# Minibinder mutations against the phage gp6-like head-tail connector protein

Target sequence: MLLTLDEIKMQCRLENDFTDEDRLLELLALAAEAKATTYLNRNLYKTNDEIPELDEDGMVITEDIRLGLLMLVSHWYENRSSVSELEKSATPMAFEFLLQPRRLPVSGF

Starting binder: MKTYTLFSDSFKNSEGEYERIHIAVSDDGETYMLRELVESFDETEEEIKESFLEAIKEFEGEDVESKEFIYFSN

Predicted structure:
Amino acid sequence: MLLTLDEIKMQCRLENDFTDEDRLLELLALAAEAKATTYLNRNLYKTNDEIPELDEDGMVITEDIRLGLLMLVSHWYENRSSVSELEKSATPMAFEFLLQPRRLPVSGF
Amino acid sequence: MKTYTLFSDSFKNSEGEYERIHIAVSDDGETYMLRELVESFDETEEEIKESFLEAIKEFEGEDVESKEFIYFSN
Repeated sequence: MLLTLDEIKMQCRLENDFTDEDRLLELLALAAEAKATTYLNRNLYKTNDEIPELDEDGMVITEDIRLGLLMLVSHWYENRSSVSELEKSATPMAFEFLLQPRRLPVSGF
Repeated sequence: MKTYTLFSDSFKNSEGEYERIHIAVSDDGETYMLRELVESFDETEEEIKESFLEAIKEFEGEDVESKEFIYFSN
């Protein structure tokens, strides 16, 4: 998980010692990472040492991408669907603006 | 056919209820969310995954599959 619970809770305006929803926040963070890697067409890592040699397009997470992830997590947290209805979730425009400069085209060639 | 990365968590919410939340992220960037209240956490991981895929299939009106399912159980 690229984000910490502390920064997620700060973004969601939750107290650090409120742990009742920690696993929900972790789920949202992992889902946001999946959306980011899909949007960027690249995998994200905490450090350069973690990038596999075969992953030529992998990159270390930057502060603009981190902010984009935090905004997406907080958006989902505050705009959870009605119980028992599947809903298509809108992507905040700020998320796309923050990540777009680092986006690669689909297809590795 | 669309392929999804699926995320599900079963937890006790702040109201003391047993809740399950689901998120699907498609390869084309679409996102689905589903919240449900359950009486227990007795369903298997596979049952939860297949139920969520079926809900997406019903909404989309076409076949869907998962490439990965990340499940947090209580």

All structures and binding changes here are computational predictions, not experimental observations.

## Across the binder's sheet

What is the predicted outcome of mutating the binder's phenylalanine 11 to tyrosine? This first-strand residue has no stable target contact.

Result: No meaningful shift. Tyr11 finds no steady partner either, so the starting binder remains the template, the best design so far.

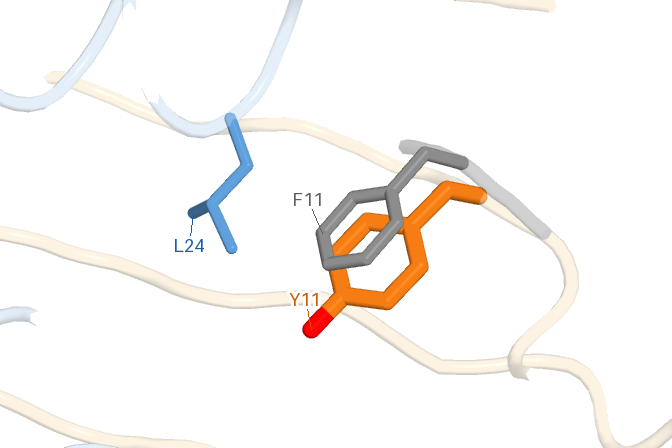
Phenylalanine 11 to tyrosine near target Leu24, with the old side chain gray, the new one orange and target residues blue. Each close-up shows one of several predicted models, with close polar atoms joined by dashes; the description keeps to bonds found in a majority of the models.

Would leucine 37 to methionine make modelled binding better or worse? Leu37, on the third strand, rests against target Val83.

Result: Neither. Met37 loses that contact, suggesting it contributes little.

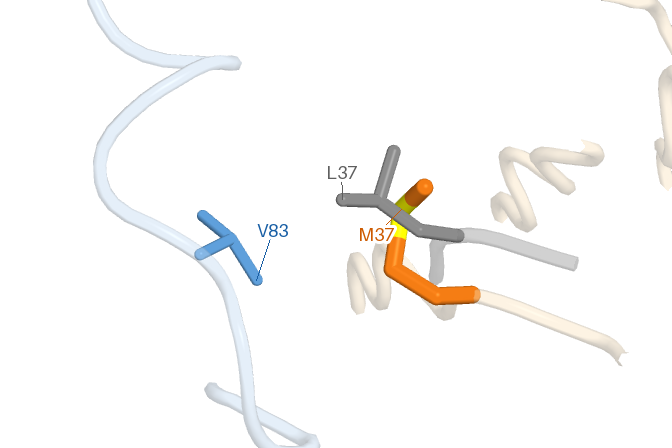
Leucine 37 to methionine, with target Val83.

Is a design with phenylalanine 7 to leucine and serine 73 to glycine predicted to be tighter or looser? Phe7 covers the target's helical Leu27, Leu30, Ala31 and Ala34; Ser73 has a backbone hydrogen bond to target Arg23.

Result: Neither. Gly73 only grazes Arg23, but Leu7 keeps all its predecessor's partners except Ala34, apparently enough hydrophobic cover.

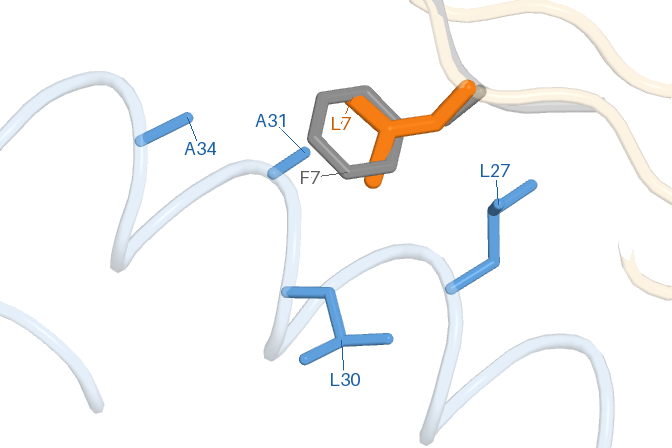
Phenylalanine 7 to leucine, with target Leu27, Leu30, Ala31 and Ala34.

Before ordering valine 25 to glycine with glycine 29 to lysine, should you expect better or worse binding? Second-strand Val25 leans on target Lys35, which also hydrogen-bonds to Gly29's backbone.

Result: Far worse in the prediction, with no reliable binding pose. Losing valine's bulk or placing lysine near Lys35's positive charge could each be responsible.

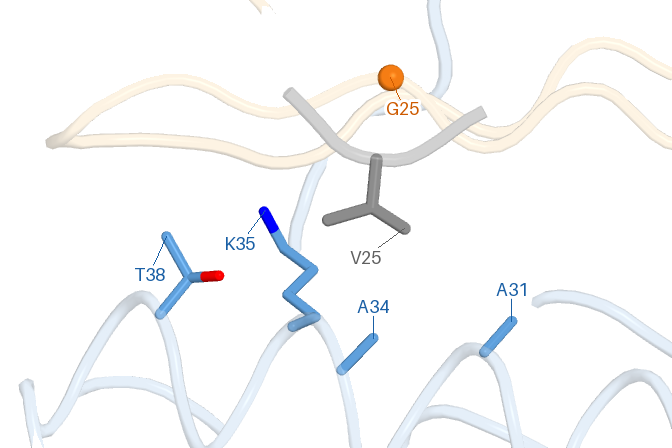
Valine 25 to glycine, overlaid on the template's pose, with target Ala31, Ala34, Lys35 and Thr38.

## The third strand and its surroundings

Does methionine 33 to glutamine help or harm predicted binding? Met33 contacts target Trp76, Arg80 and Ser89, and pairs backbones with target Glu87.

Result: Neither, really. Gln33 keeps the backbone pairing and gains a hydrogen bond to Ser89, which may offset the lost packing.

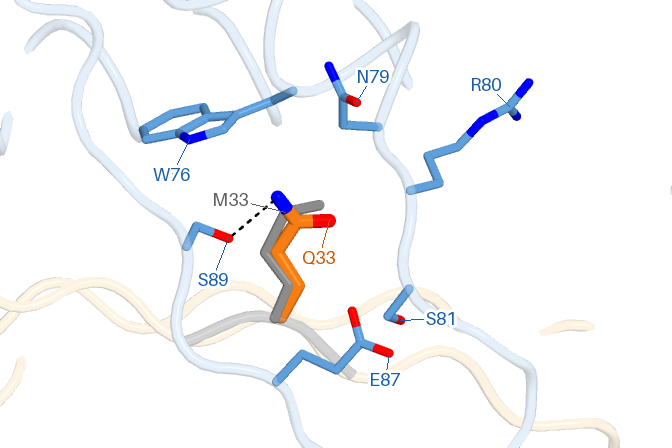
Methionine 33 to glutamine, with target Trp76, Arg80, Glu87 and Ser89.

Does leucine 34 to isoleucine favour or disfavour computed binding? Leu34 lies along the target loop at Ser84, Glu85 and Leu86.

Result: Neither, it seems. Ile34 releases Ser84 but holds the other two, so the exact shape appears unimportant.

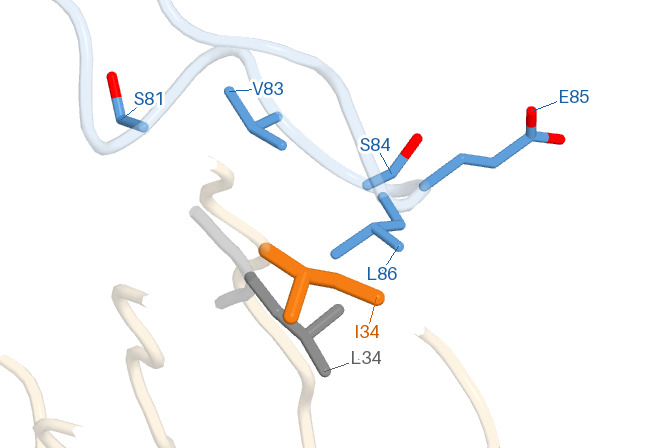
Leucine 34 to isoleucine, with target Ser84, Glu85 and Leu86.

What is the predicted outcome of aspartate 27 to asparagine with phenylalanine 72 to leucine? Loop residue Asp27 brushes target Thr38. Fifth-strand Phe72 contacts target Glu26, Leu27 and Leu30, and its backbone bonds to Arg23.

Result: Little change. Asn27 stays peripheral, while Leu72 retains Leu27 and the backbone bond, suggesting the ring is dispensable.

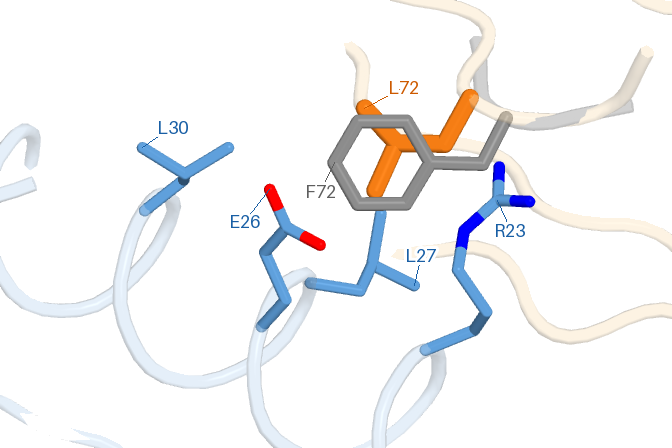
Phenylalanine 72 to leucine, with target Arg23, Glu26, Leu27 and Leu30.

Would phenylalanine 72 to leucine, combined instead with threonine 31 to valine, make modelled binding better or worse? Thr31 touches target Trp76 and Ser89, pairing backbones with the latter.

Result: Neither. Similarly shaped Val31 preserves these contacts, so the hydroxyl seems optional. Leu72 reaches target Leu27 and Leu30.

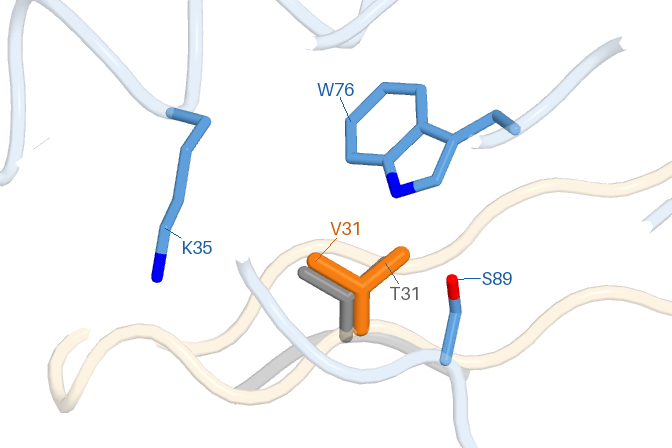
Threonine 31 to valine, with target Lys35, Trp76 and Ser89.

Is glutamate 30 to aspartate with alanine 55 to valine predicted to be tighter or looser? Glu30 forms a salt bridge with target Lys88; Ala55, on the binder's helix, just reaches target Leu86.

Result: Neither. The shorter acid keeps the bridge, and Val55 settles against Leu86 without apparent benefit.

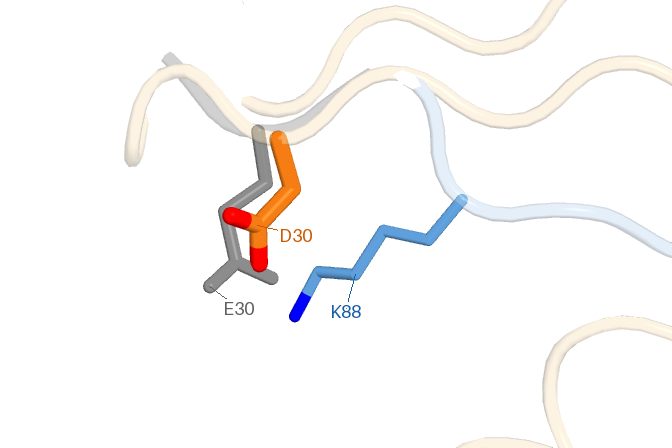
Glutamate 30 to aspartate, with target Lys88.

## Facing the target's helix and loop

Should you expect better or worse binding from phenylalanine 7 to valine with phenylalanine 72 to tyrosine? Both original rings cover target Leu27 and Leu30.

Result: Worse; predicted binding drops and the template stays. Val7 touches only Leu27, and Tyr72 only Leu30, losing the backbone bond to target Arg23. Thinner hydrophobic cover is a likely cause, though neither mutation is tested alone.

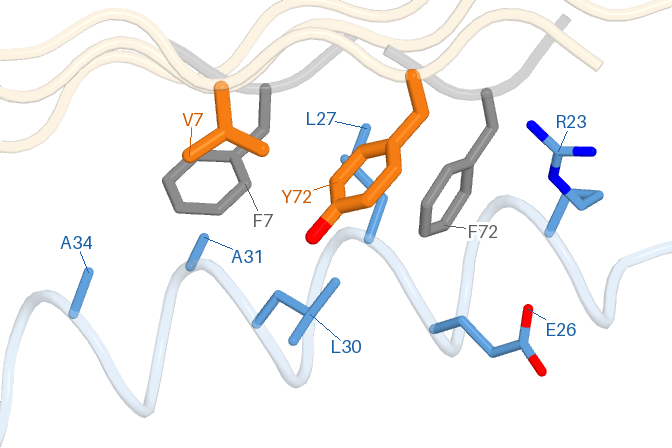
Phenylalanine 7 to valine and phenylalanine 72 to tyrosine, with target Arg23, Glu26, Leu27, Leu30, Ala31 and Ala34.

Does leucine 37 to isoleucine with phenylalanine 72 to leucine help or harm predicted binding? The originals contact target Val83 and the helix around Leu27, respectively.

Result: Neither. Leu72 keeps all the ring's partners this time, and losing Val83 at position 37 again seems harmless.

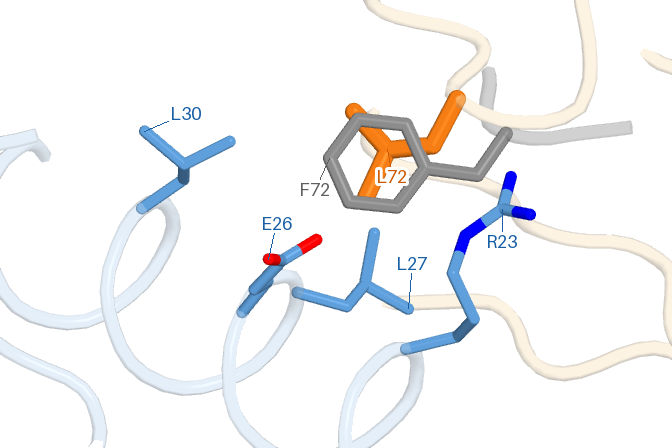
Phenylalanine 72 to leucine, with target Arg23, Glu26, Leu27 and Leu30.

Does serine 10 to tyrosine with arginine 35 to asparagine favour or disfavour computed binding? Ser10 skims target Arg23. Arg35 hydrogen-bonds to target Ser81, touches Val83 and pairs backbones with Ser84.

Result: Neither, it seems. Tyr10 leans on Arg23, and Asn35 bonds to the backbones of target Arg80 and Val83, perhaps replacing one polar network with an equivalent one.

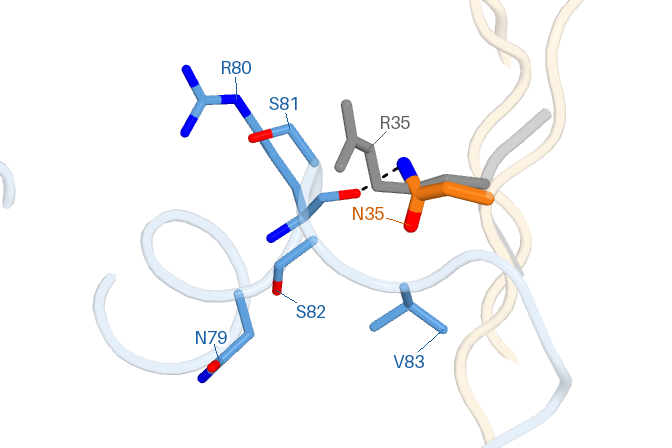
Arginine 35 to asparagine, with target Arg80, Ser81 and Val83.

What is the predicted outcome of aspartate 9 to leucine? First-strand Asp9 contacts target Arg23 and Leu27 and forms a salt bridge with Arg23.

Result: A large improvement, and this design becomes the template. Leu9 gives up the bridge but packs against Arg23, Leu24 and Leu27. This largely nonpolar patch probably prefers a longer carbon chain to a short acid, which is costly to strip of water.

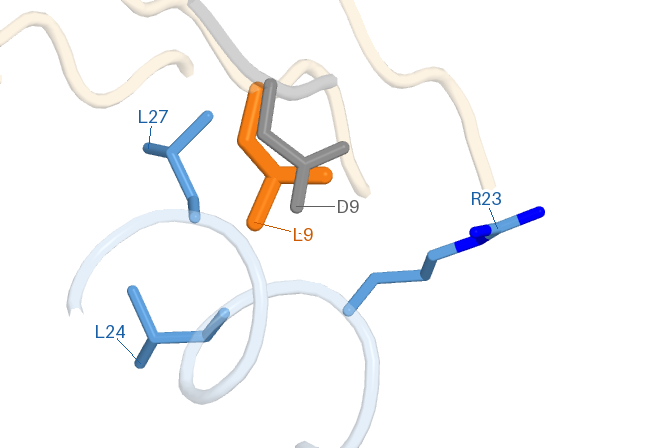
Aspartate 9 to leucine, with target Arg23, Leu24 and Leu27.

Would methionine 33 to asparagine with phenylalanine 52 to methionine make modelled binding better or worse? In this template Met33 contacts target Trp76 and Ser89 and pairs with Glu87; helical Phe52 grazes target Leu86.

Result: Much worse. Asn33 keeps only the backbone pairing, and Met52 remains marginal. The binder shifts, pulling Phe7 off target Leu27, Leu30 and Ala34. Asparagine may be too short where glutamine sufficed, or losing Phe52 may disturb the binder's fold.

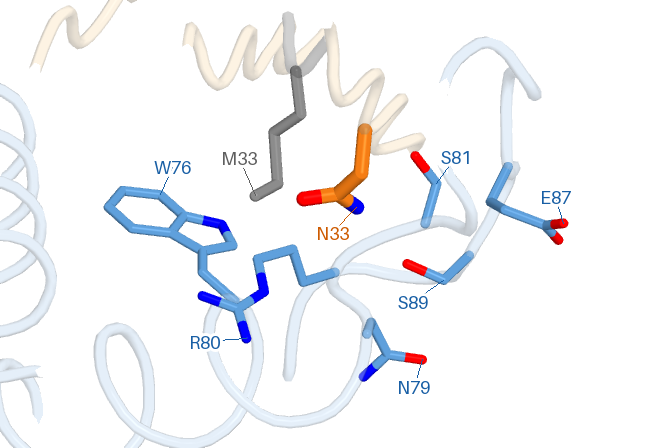
Methionine 33 to asparagine, with target Trp76, Arg80, Glu87 and Ser89.

Relative to the template, is leucine 9 to arginine with phenylalanine 59 to glutamate predicted to be tighter or looser? Leu9 covers target Arg23, Leu24 and Leu27; helical Phe59 touches target Leu86 and Lys88.

Result: Neither, so Leu9 and Phe59 stay. Glu59 retains Leu86. Arg9 still packs against Arg23 and Leu27, and its salt bridge with target Glu26 may offset repulsion from Arg23. Position 9 apparently tolerates charge on a long side chain.

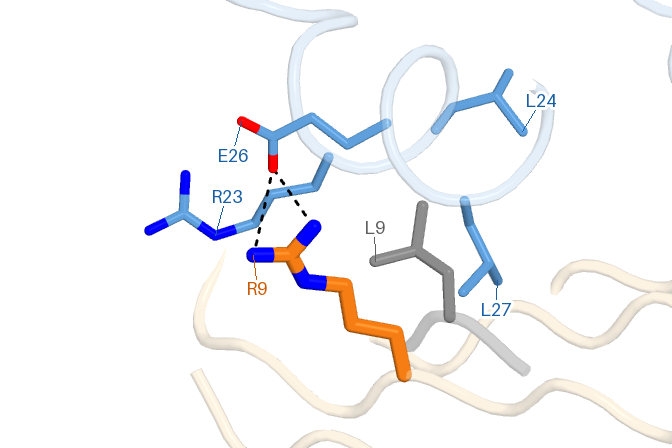
Leucine 9 to arginine, with target Arg23, Leu24, Glu26 and Leu27.

## The first strand and nearby loops

Should you expect better or worse binding from phenylalanine 11 to arginine with leucine 34 to aspartate? Phe11 lacks a stable partner, while Leu34 lines target Ser84, Glu85 and Leu86.

Result: Better; predicted binding improves, and both mutations enter the template. Arg11 forms a salt bridge with target Glu21, despite lying near positive Arg80. Asp34 still touches Glu85 and Leu86 and hydrogen-bonds to Leu86's backbone. Either new polar interaction could explain the gain.

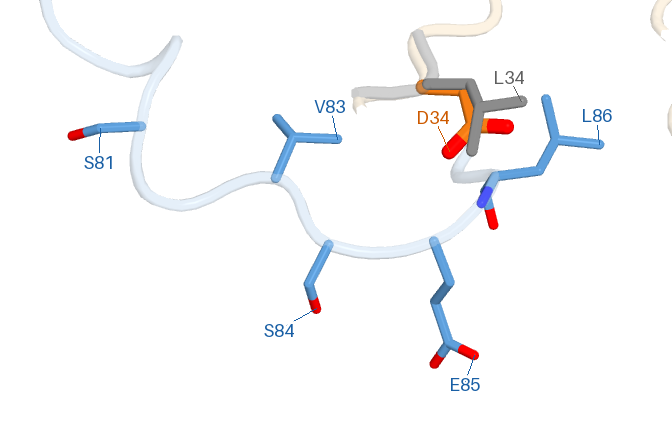
Leucine 34 to aspartate, with target Ser84, Glu85 and Leu86.

Does leucine 9 to isoleucine with serine 14 to arginine help or harm predicted binding? Leu9 now touches target Arg23 and Leu24; loop residue Ser14 has no steady contact.

Result: It helps, and both are carried forward. Ile9 regains target Leu27. Arg14, though near target Arg80, lies against Phe18, forms a salt bridge with Glu21 and hydrogen-bonds to Tyr77. The wider interface plausibly contributes, but the two mutations' effects cannot be separated.

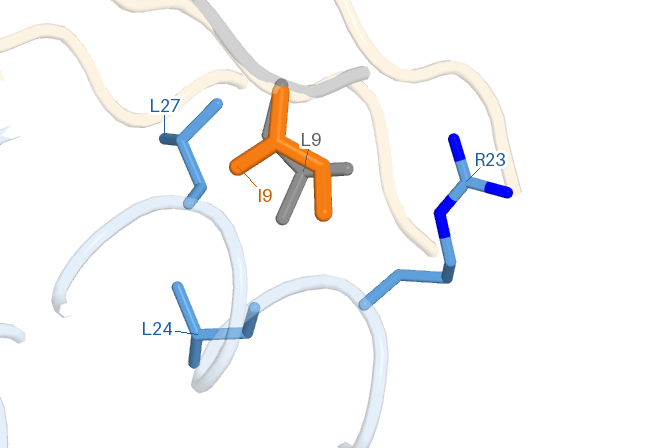
Leucine 9 to isoleucine, with target Arg23, Leu24 and Leu27.

Does arginine 11 to glutamine with phenylalanine 72 to leucine favour or disfavour computed binding? Arg11 contacts target Leu24 and forms a salt bridge with Glu21, close to Arg80; Phe72 touches target Arg23, Glu26 and Leu27.

Result: Neither, so the template stands. Gln11 keeps only Leu24, and Leu72 keeps Arg23 and Leu27. Arg11's bridge seems dispensable here, perhaps because Arg14 also reaches Glu21.

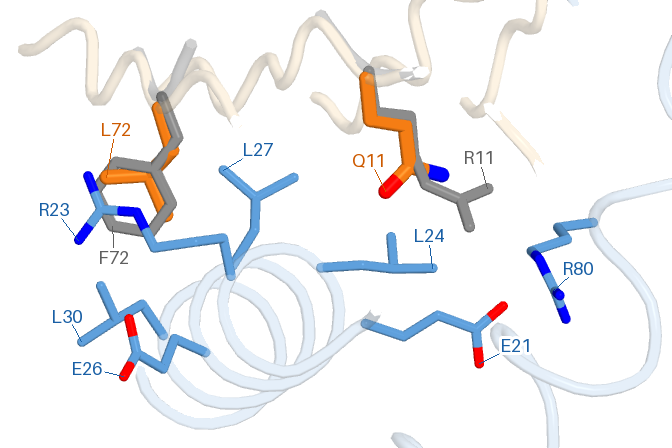
Arginine 11 to glutamine and phenylalanine 72 to leucine, with target Glu21, Arg23, Leu24, Glu26, Leu27 and Arg80.

## What the target wants

The best design carries Ile9, Arg11, Arg14 and Asp34, and is predicted to bind far better than the starting binder.

Final binder: MKTYTLFSISRKNREGEYERIHIAVSDDGETYMDRELVESFDETEEEIKESFLEAIKEFEGEDVESKEFIYFSN

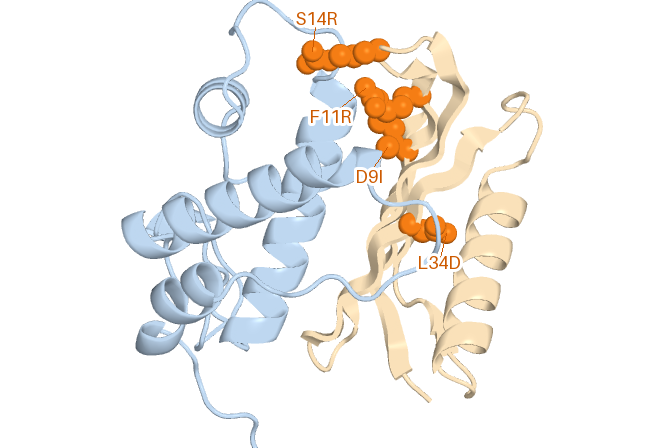
The final complex, with the target pale blue, the binder pale orange and mutated side chains as orange spheres.

The predictions favour hydrophobic cover of the target helix from Leu24 to Ala34: phenylalanine or leucine at binder positions 7 and 72, and leucine or isoleucine at 9, where arginine is also tolerated. Replacing Asp9 with leucine is the only gain traceable to one mutation.

Along the target loop, they favour keeping the third strand's backbone pairing at binder positions 31 and 33, with methionine or glutamine at 33 and a hydrogen-bonding side chain at 35. Binder Asp34 beside the target's Leu86 backbone, and Arg11 and Arg14 near target Glu21, belong to improved pairs, although glutamine can stand in at 11.

The predictions argue against a short acid at binder position 9, and against three combinations whose members are never tested alone: Gly25 with Lys29, Val7 with Tyr72, and Asn33 with Met52.